# An antibody Fv against a winged helix-turn-helix protein

The target is a bacterial winged helix-turn-helix domain-containing protein.

Target sequence: MTDTIGQSAGKIWQFLNDNGATSVSKISTETGLNKNDVQRALGWLAREDKISIELKNGRTESISLIE

Starting Fv, numbered sequentially along each chain: VH: QVQLVQSGAEVKKPGASVKVSCKGSGYTDLFTLYHWVRQAPGQRLEWIGEILRINGEAKYNQKFKGRVTLTVDISASTAYMELSSLRSEDTAVYYCARKRARHALDIWGQGTLVTVSS VL: DVVMTQSPLSLPVTPGEPASISCRSSQSLLFSNGISLLNWYLQKPGQSPQLLIYGASNRFSGVPDRFSGSGSGTDFTLKISRVEAEDVGVYYCMQNLKTPYTFGQGTKVEIK

Predicted complex (target, then binder):
């Protein structure tokens, strides 16, 4: 059974799979998940080695799937 | 090694439904997209839809609007495709496949022949 | 829908000679990472499709190096440098950038 964090992680994974690297703010906007849920799900995805986080142009974070 | 094993061939009458299973074994990640593709005799491959294992969210080819339902049973590592209101033109081999490499369907099931005849 | 068009649809070949298959898409297949989401499959007689090339030009694991893919955007080519008898079957290009994902018509490669 999937939990709330798992549901959010699935939505984020699917969004990244469909759209490629994108910012945290765009993930929140496009998935409709609030900031806290996005951060928790990204933490889970990162610990599971599913995402890479990159800085672009100084501060901008770019989140992408690891294959 | 990952394998996808599909349920056996089926013969159906027009108007019936068919449900094809696709059981994964080996390494099976919750972030797995199961895709369904069919091939009518002598025709090109045709994408039916996809479903994400972890949350059961599906996307469908609009061509099959309202007739296809994709589901997944996480505990059984099995994806299902149900096609209803069968017509003779639905006679085809139905494949499941999963995405492993970036944006590529690298593991395919053996196919399930569905024959629709009166 | 993105329309995929292959040429030729039938390709009789002599073993040992090269073969080339063209695939064009009605829209650019370029993904945000600069890779075109175009795959090539071979379906041998009586078998499931098998992946040959992904991302336009990347050979899948275990695929012989006589197979190569090239192209970007809308125009793509699969080449077989020296055709072998085991290479017979139908070759399909597939785009998986936009749903519904779509395949070309297929190119039947056979020994003449």
């Amino acid at each position: 059974m999937t939990d709330t964090i798992g549901q959010s992680a699935g939505k984020i994974w699917q969004f990244l799979n469909d759209n490629g690297a994108t910012s945290v703010s765009k993930i929140s906007t496009e998935t409709g998940l609030n900031k806290n849920d996005v951060q928790r799900a990204l933490g889970w995805l990162a610990r599971e080695d599913k995402i890479s986080i990159e800085l672009k142009n100084g501060r901008t974070e770019s989140i992408s799937l690891i294959e | 090694q990952v394998q996808l094993v599909q349920s056996g061939a089926e013969v159906k009458k027009p108007g019936a439904s068919v449900k094809v299973s696709c059981k994964g074994s080996g390494y099976t990640d919750l972030f797995t997209l199961y895709h369904w593709v069919r091939q009518a005799p002598g025709q090109r491959l045709e994408w039916i839809g996809e479903i994400l294992r972890i949350n059961g969210e599906a996307k469908y080819n609009q061509k099959f609007k309202g007739r296809v339902t994709l589901t997944v049973d996480i505990s059984a590592s099995t994806a299902y495709m149900e096609l209803s209101s069968l017509r003779s033109e639905d006679t085809a081999v139905y494949y499941c496949a999963r995405k492993r490499a970036r944006h590529a369907l690298d593991i395919w099931g053996q196919g399930t022949l569905v024959t629709v005849s009166s | 829908d993105v329309v995929m068009t292959q040429s030729p649809l039938s390709l009789p070949v002599t073993p040992g000679e090269p073969a080339s298959i063209s695939c064009r898409s009605s829209q650019s297949l370029l993904f945000s990472n600069g890779i075109s989401l175009l795959n090539w499959y071979l379906q041998k007689p009586g078998q499931s499709p098998q992946l040959l090339i992904y991302g336009a030009s990347n050979r899948f694991s275990g695929v012989p190096d006589r197979f190569s893919g090239s192209g970007s955007g809308t125009d793509f080519t699969l080449k077989i440098s020296r055709v072998e008898a085991e290479d017979v079957g139908v070759y399909y290009c597939m785009q998986n950038l936009k749903t519904p994902y779509t395949f070309g018509q297929g190119t039947k490669v056979e020994i003449k």

All structures and binding outcomes here are computed predictions, and none has been measured in an assay.

## The VH loops along the target helix

The first trial makes VH Lys99Gln in CDR-H3, where the lysine only grazes target Asn17. In this mutant, predicted binding is enhanced. The glutamine also just grazes Asn17, but nearby VH Ala101 now rests against target Trp13 and Leu65, so removing the charge may help the loop settle. This design becomes the template, the best so far, on which further mutations are made.

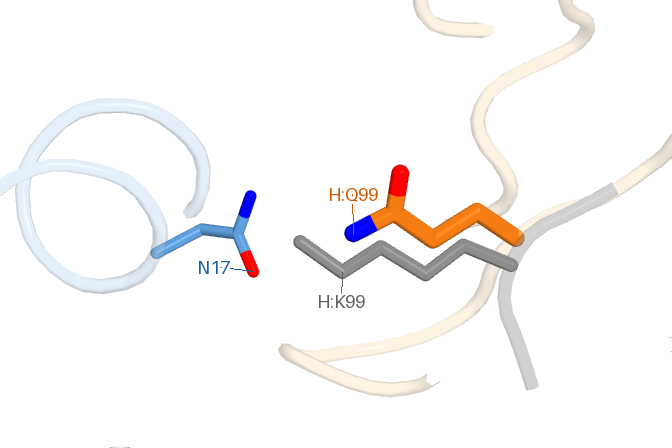
VH Lys99Gln beside target Asn17, with the old side chain in gray, the new one in orange and the target in blue. Here and below, any dashes link polar atoms that lie close in one sampled model; only those that persist from model to model count as bonds in the text.

The next trial pairs VH Ala101Asp with VH His103Thr. The alanine lies against target Trp13 and Leu65, and the histidine brushes target Glu67. Predicted affinity after these mutations is reduced, and the template stands. The aspartate sits near Glu67, the threonine has no stable contact, and the backbone of VH Arg102 loses its hydrogen bond to target Asn17. Repulsion between the two acids may contribute.

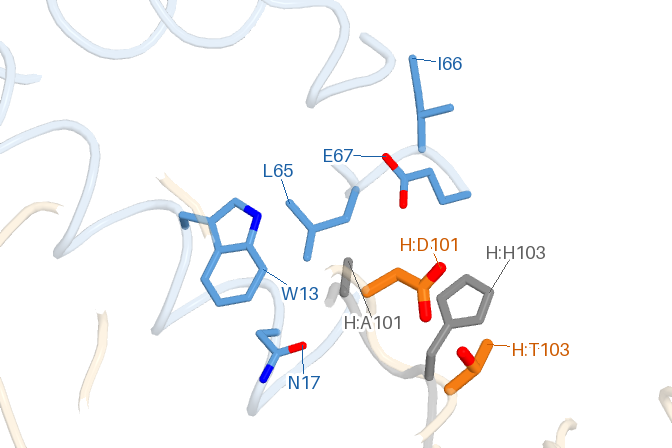
VH Ala101Asp and His103Thr with target Trp13, Asn17, Leu65, Ile66 and Glu67.

In CDR-H2, VH Asn55Asp replaces an amide that leans on target Gln7. This binder is predicted to underperform the template. The aspartate only skims target Gln7, Gly10 and Lys11, and VH Glu57 loses its salt bridge to Lys11. In this template, apparently, nothing makes up for the weakened contacts.

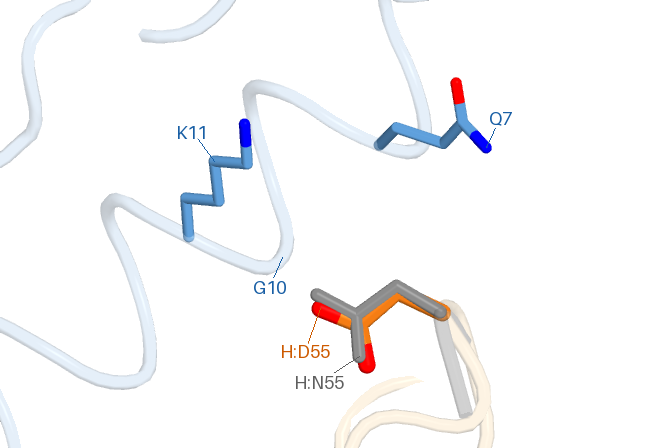
VH Asn55Asp with target Gln7, Gly10 and Lys11.

VH Leu33Val and VH Gln99Leu change a CDR-H1 leucine touching target Trp13 and the glutamine beside target Asn17. The variant is modelled to bind far worse. The valine still reaches Trp13, but the new leucine finds no lasting partner. Three links to the target disappear: VH Glu57 to Lys11, VH Ala101 to Leu65 and the VH Arg102 backbone to Asn17. Such scattered losses suggest that the loops shift.

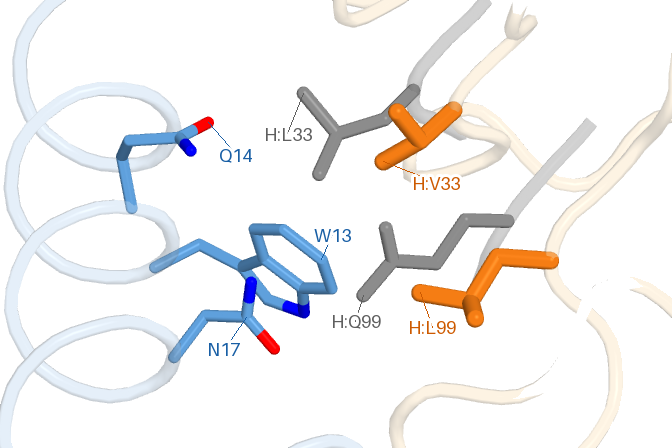
VH Leu33Val and Gln99Leu with target Trp13, Gln14 and Asn17.

VH Gln99Leu is then combined with VH Phe31Leu, whose original ring sits among target Ala9, Trp13, Leu45 and Lys50. Introducing the pair gives looser predicted binding. VH Leu31 touches target Trp13, Trp44 and Lys50 but misses Ala9 and Leu45. VH Leu99 again lacks a partner, and VH Ala101 leaves target Trp13 and Leu65. Leucine may fill the ring's hydrophobic site less well, though either mutation could be responsible.

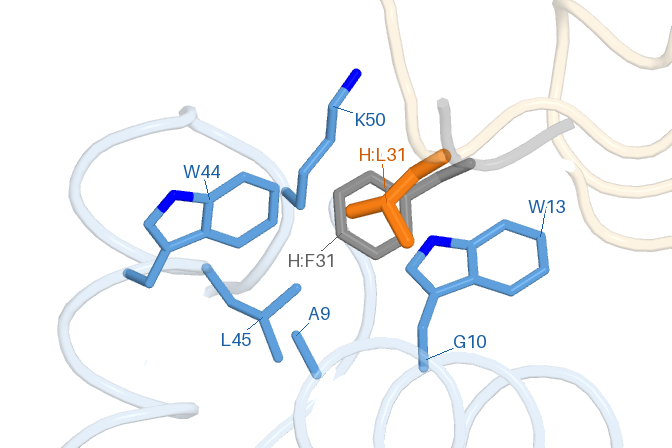
VH Phe31Leu with target Ala9, Trp13, Trp44, Leu45 and Lys50.

## CDR-L1 at the end of the helix

VL Phe31Glu and VL Ser32Asp replace a ring covering target Asp18, Asn19 and Gly20 and a serine hydrogen-bonded to the Asn19 backbone. Together they are predicted to make the Fv bind far worse. Neither acid holds a contact. The likely costs are the lost ring surface, the lost hydrogen bond and added negative charge near Asp18.

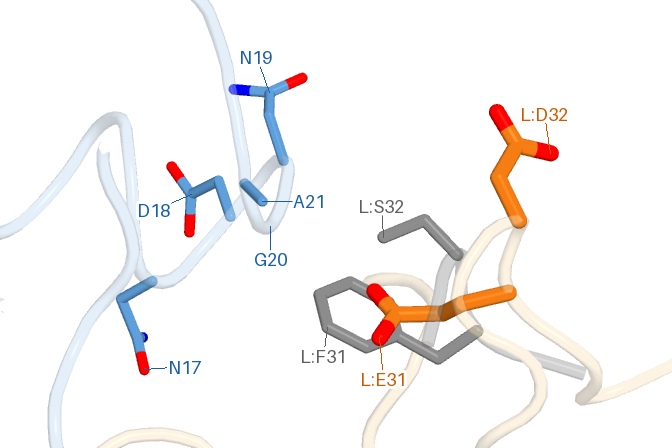
VL Phe31Glu and Ser32Asp with target Asp18, Asn19 and Gly20.

## CDR-H2 and its neighboring loops

VH Leu52Asn alters a leucine lying over target Gly10 and Trp13. In this mutant, computed binding is greatly diminished. The asparagine makes only glancing contact. VH Thr32 gains contact with Trp13 and VH Ile54 with Gly10, but VH Phe31 leaves target Ala9 and Trp13, and VH Asp29 loses its salt bridge to target Lys50. A glycine beside a tryptophan offers a nonpolar hollow, which probably suits leucine much better than an amide.

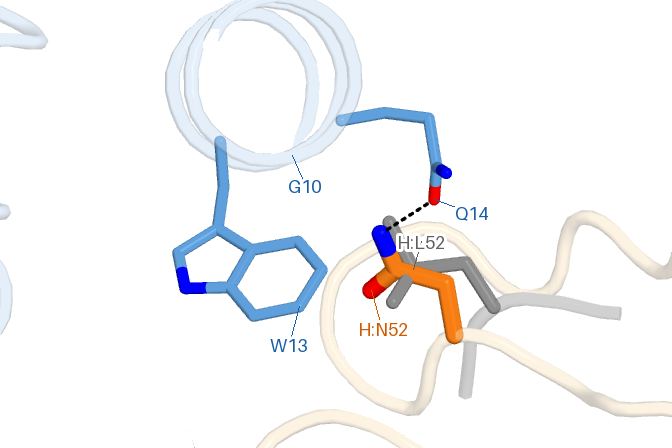
VH Leu52Asn with target Gly10, Trp13 and Gln14.

The next trial joins VH Thr32Val and VH Lys59Arg. The threonine has no regular target contact, while the lysine touches target Gln14 and forms a salt bridge with target Asp18. Predicted affinity is improved, and both mutations enter the template. The valine stays off the target, and the arginine keeps the bridge. Its broad guanidinium group may suit the carboxylate, but the contacts neither explain the gain nor assign it to one mutation.

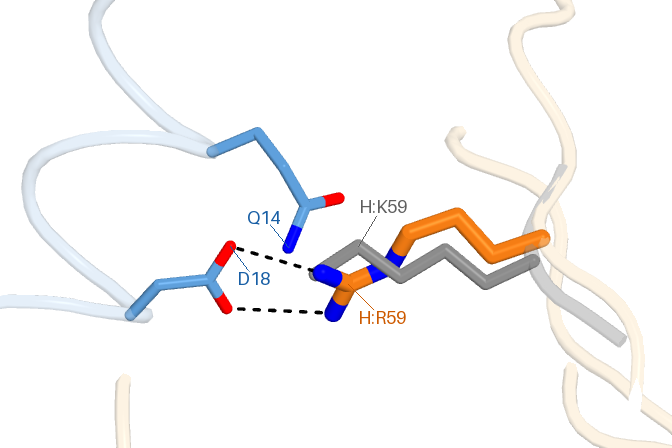
VH Lys59Arg with target Gln14 and Asp18.

VH Leu52Val shortens the residue over target Gly10 and Trp13, while VH Arg102Asn replaces an arginine that lies against target Asn17 and hydrogen-bonds to it through its own backbone. This binder is expected to fall far short of the template. It cannot be placed reliably on the target, so its contacts are unknown. Losing reach at two contact sites is a possible cause.

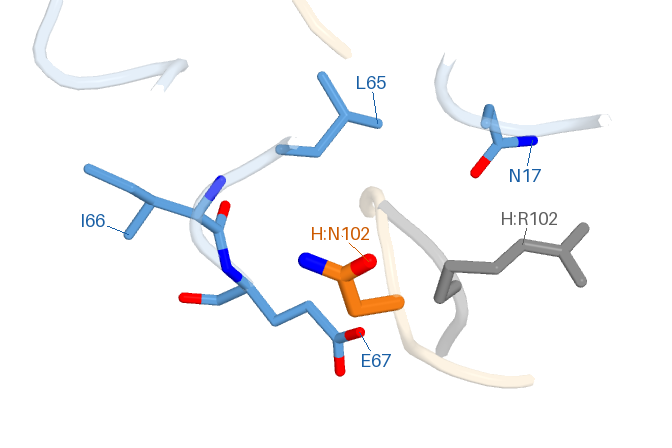
VH Arg102Asn, overlaid on the template's pose, with target Asn17, Leu65, Ile66 and Glu67.

VH Glu57Phe and VH Arg102Pro replace the salt-bridge partner of target Lys11 and the same arginine at target Asn17. The variant is predicted to bind far worse, again without a trustworthy binding geometry. Phenylalanine cannot pair with a charge as glutamate does, and proline constrains the backbone and lacks an amide hydrogen. Either change might matter.

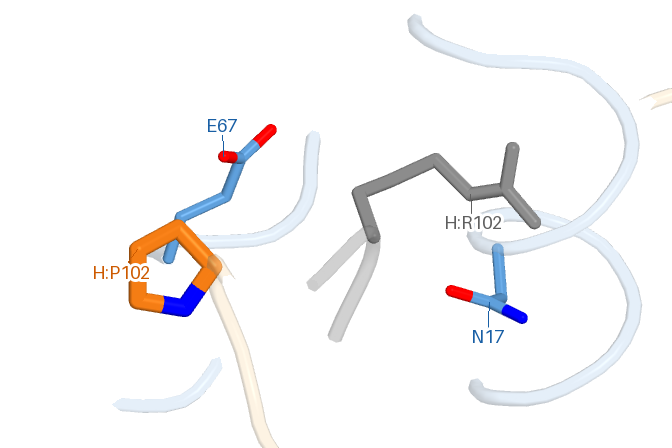
VH Arg102Pro, overlaid on the template's pose, with target Asn17 and Glu67.

## CDR-H3 and the surrounding interface

VH Arg102His and VH His103Lys change the arginine at target Asn17 and the histidine that brushes target Glu67. With both introduced, modelled binding is looser. VH His102 only skims Glu67, and VH Lys103 has no stable contact. Moving the positive charge along by one residue does not seem to replace the hold on Asn17.

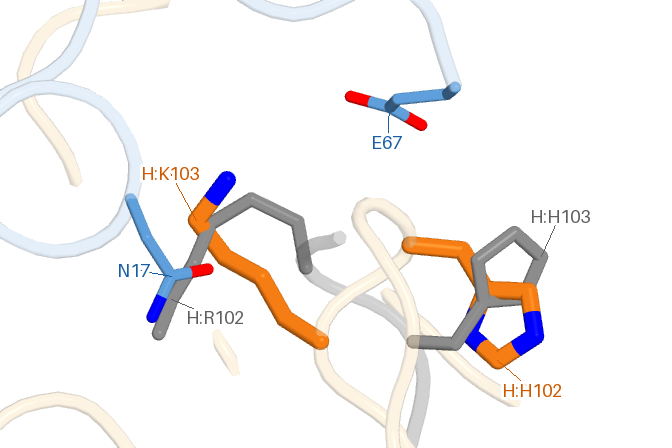
VH Arg102His and His103Lys with target Asn17 and Glu67.

VH Asn55Asp returns, alongside VL Asn96Ser in CDR-L3. The VH asparagine now touches target Gln7 and Gly10, and the VL asparagine has no persistent contact. This binder is predicted to outbind the template and replaces it.

The aspartate keeps Gln7, and the serine stays off the target. VH Glu57 loses target Lys11, and VH Ala101 loses target Trp13. However, CDR-H3 gains hydrogen bonds to the target: VH Gln99 to Asn17, VH His103 to the Asn17 backbone, and the VH Arg102 backbone to Glu67. Since VH Asn55Asp alone fares worse, the serine may help indirectly by repositioning CDR-H3, although the two trials use different templates.

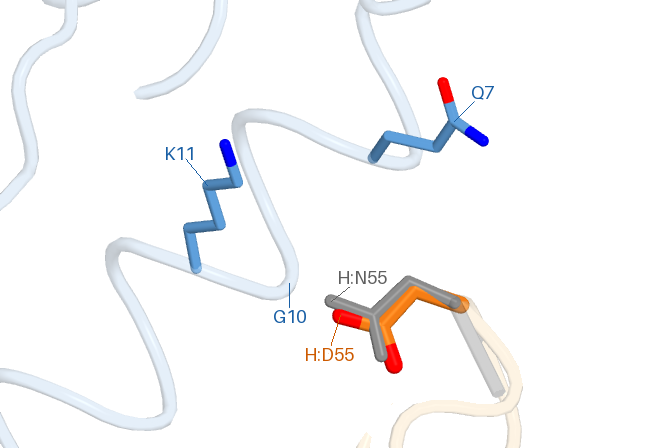
VH Asn55Asp with target Gln7, Gly10 and Lys11.

VH Phe31Trp enlarges the ring among target Ala9, Trp13, Leu45, Glu48 and Lys50, and VH Arg102Phe replaces the arginine now at target Glu67. The pair is computed to make the Fv bind far worse. The tryptophan keeps all those neighbors except Glu48. The phenylalanine moves to target Asn17, Gly20 and Leu65, with a backbone hydrogen bond to Asn17, and VH Ile54 leaves target Gly6. Ample contact remains, so the size of the loss is not readily explained.

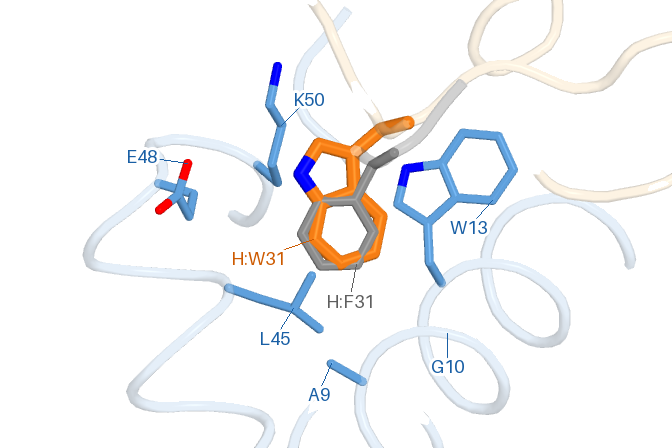
VH Phe31Trp with target Ala9, Trp13, Leu45, Glu48 and Lys50.

VH Leu33Val is next paired with VH Glu50Asn. The leucine touches target Trp13, and the glutamate just reaches target Gln14. In this mutant, predicted binding is diminished. The valine retains Trp13 and the asparagine has no partner, while VH Arg59 gains contact with Gln14 and VH His103 packs against target Asn17. The contacts give no clear cause; both variants with this valine fare worse, but neither isolates it.

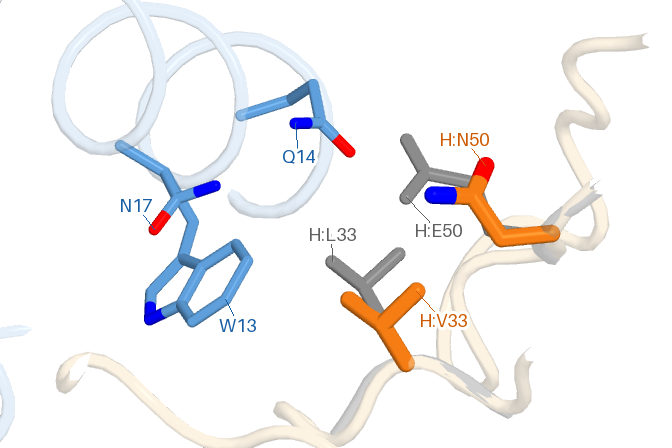
VH Leu33Val and Glu50Asn with target Trp13, Gln14 and Asn17.

VH Ala101Ser comes with the reversion VL Ser96Asn. The alanine grazes target Ile66 and Glu67, and the VL serine has no steady partner. Expected affinity is sharply reduced. VH Ser101 skims target Asn17 and Glu67, the asparagine stays off the target, and VH Gln99, Arg102 and His103 each lose a hydrogen bond to it. This fits an indirect role for VL Ser96, though the added VH hydroxyl could also disturb the loop.

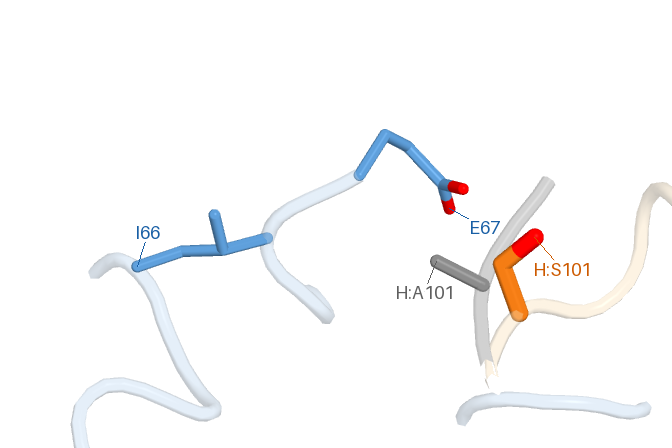
VH Ala101Ser with target Ile66 and Glu67.

## The target's loops and helix face

VH Ala101Tyr and VL Ser32Arg enlarge the alanine near target Ile66 and Glu67 and the serine bonded to the target Asn19 backbone. This binder is modelled to underperform the template. The tyrosine makes only faint contacts, and VH Arg102 no longer packs against Glu67. The new arginine keeps the Asn19 bond but approaches target Lys26. Crowding and charge repulsion are both plausible costs.

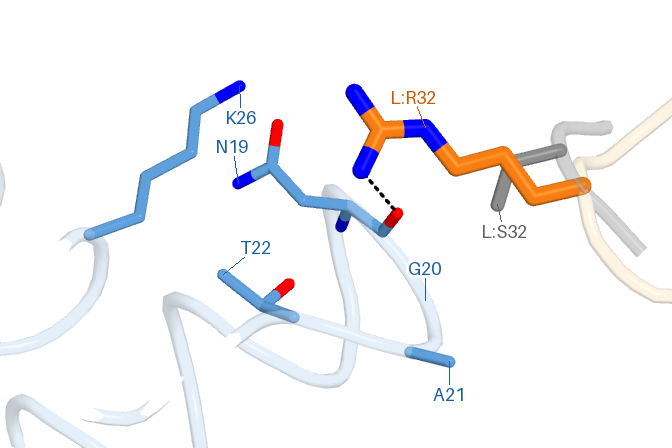
VL Ser32Arg with target Asn19, Gly20 and Lys26.

VH Leu52Val and VH Arg59Asn change the leucine over target Gly10 and Trp13 and the arginine paired with target Asp18. The variant is predicted to bind far worse, and no dependable pose emerges. Valine may underfill the hollow, and asparagine cannot form a salt bridge, but their effects cannot be separated.

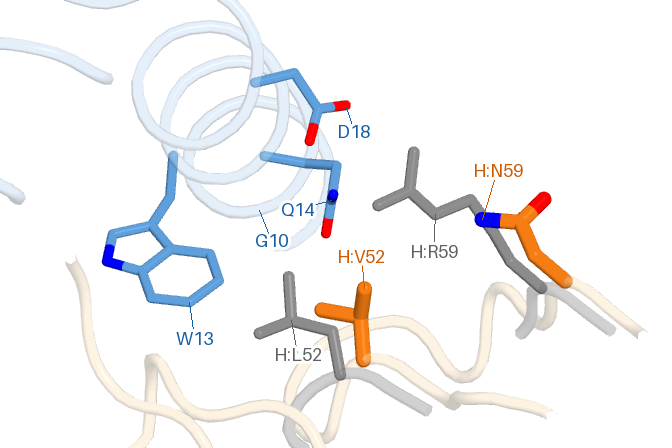
VH Leu52Val and Arg59Asn with target Gly10, Trp13, Gln14 and Asp18.

## The whole interface

The best design carries VH Thr32Val, Asn55Asp, Lys59Arg and Lys99Gln with VL Asn96Ser. It is predicted to bind far better than the starting Fv, and its interface is modelled with confidence.

Final sequence: VH: QVQLVQSGAEVKKPGASVKVSCKGSGYTDLFVLYHWVRQAPGQRLEWIGEILRIDGEARYNQKFKGRVTLTVDISASTAYMELSSLRSEDTAVYYCARQRARHALDIWGQGTLVTVSS VL: DVVMTQSPLSLPVTPGEPASISCRSSQSLLFSNGISLLNWYLQKPGQSPQLLIYGASNRFSGVPDRFSGSGSGTDFTLKISRVEAEDVGVYYCMQSLKTPYTFGQGTKVEIK

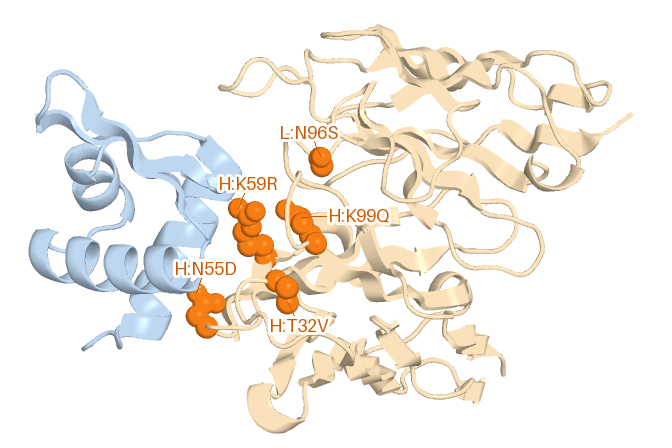
The final complex, with the target in pale blue, the binder in pale orange and side chains that differ from the start as orange spheres.

The predictions favor hydrophobic cover around target Trp13, supplied by VH Phe31, Leu33 and Leu52, with VH Ile54 on target Gly6 and Trp44. The evidence is clearest for VH Leu52, where a polar replacement alone is very costly. At the helix end, they favor an aromatic ring at VL 31 and a small hydrogen-bonding residue at VL 32.

Around this core, the favored design pairs VH Arg59 with target Asp18 and VH Asp29 with target Lys50, whereas the bridge to target Lys11 can be given up. In CDR-H3, polar VH Gln99 and His103 engage target Asn17, VH Arg102 meets target Glu67, and VH Ala101 stays small. Serine at VL 96 may support that arrangement without contacting the target.

The predictions disfavor acids at VH 101 or VL 31 and 32, a positive charge near target Lys26, leucine at VH 99, and the tested replacements of VH Phe31, Leu33 and Arg102. These cautions come from paired mutations, so each is less certain for the single residue than for the pair.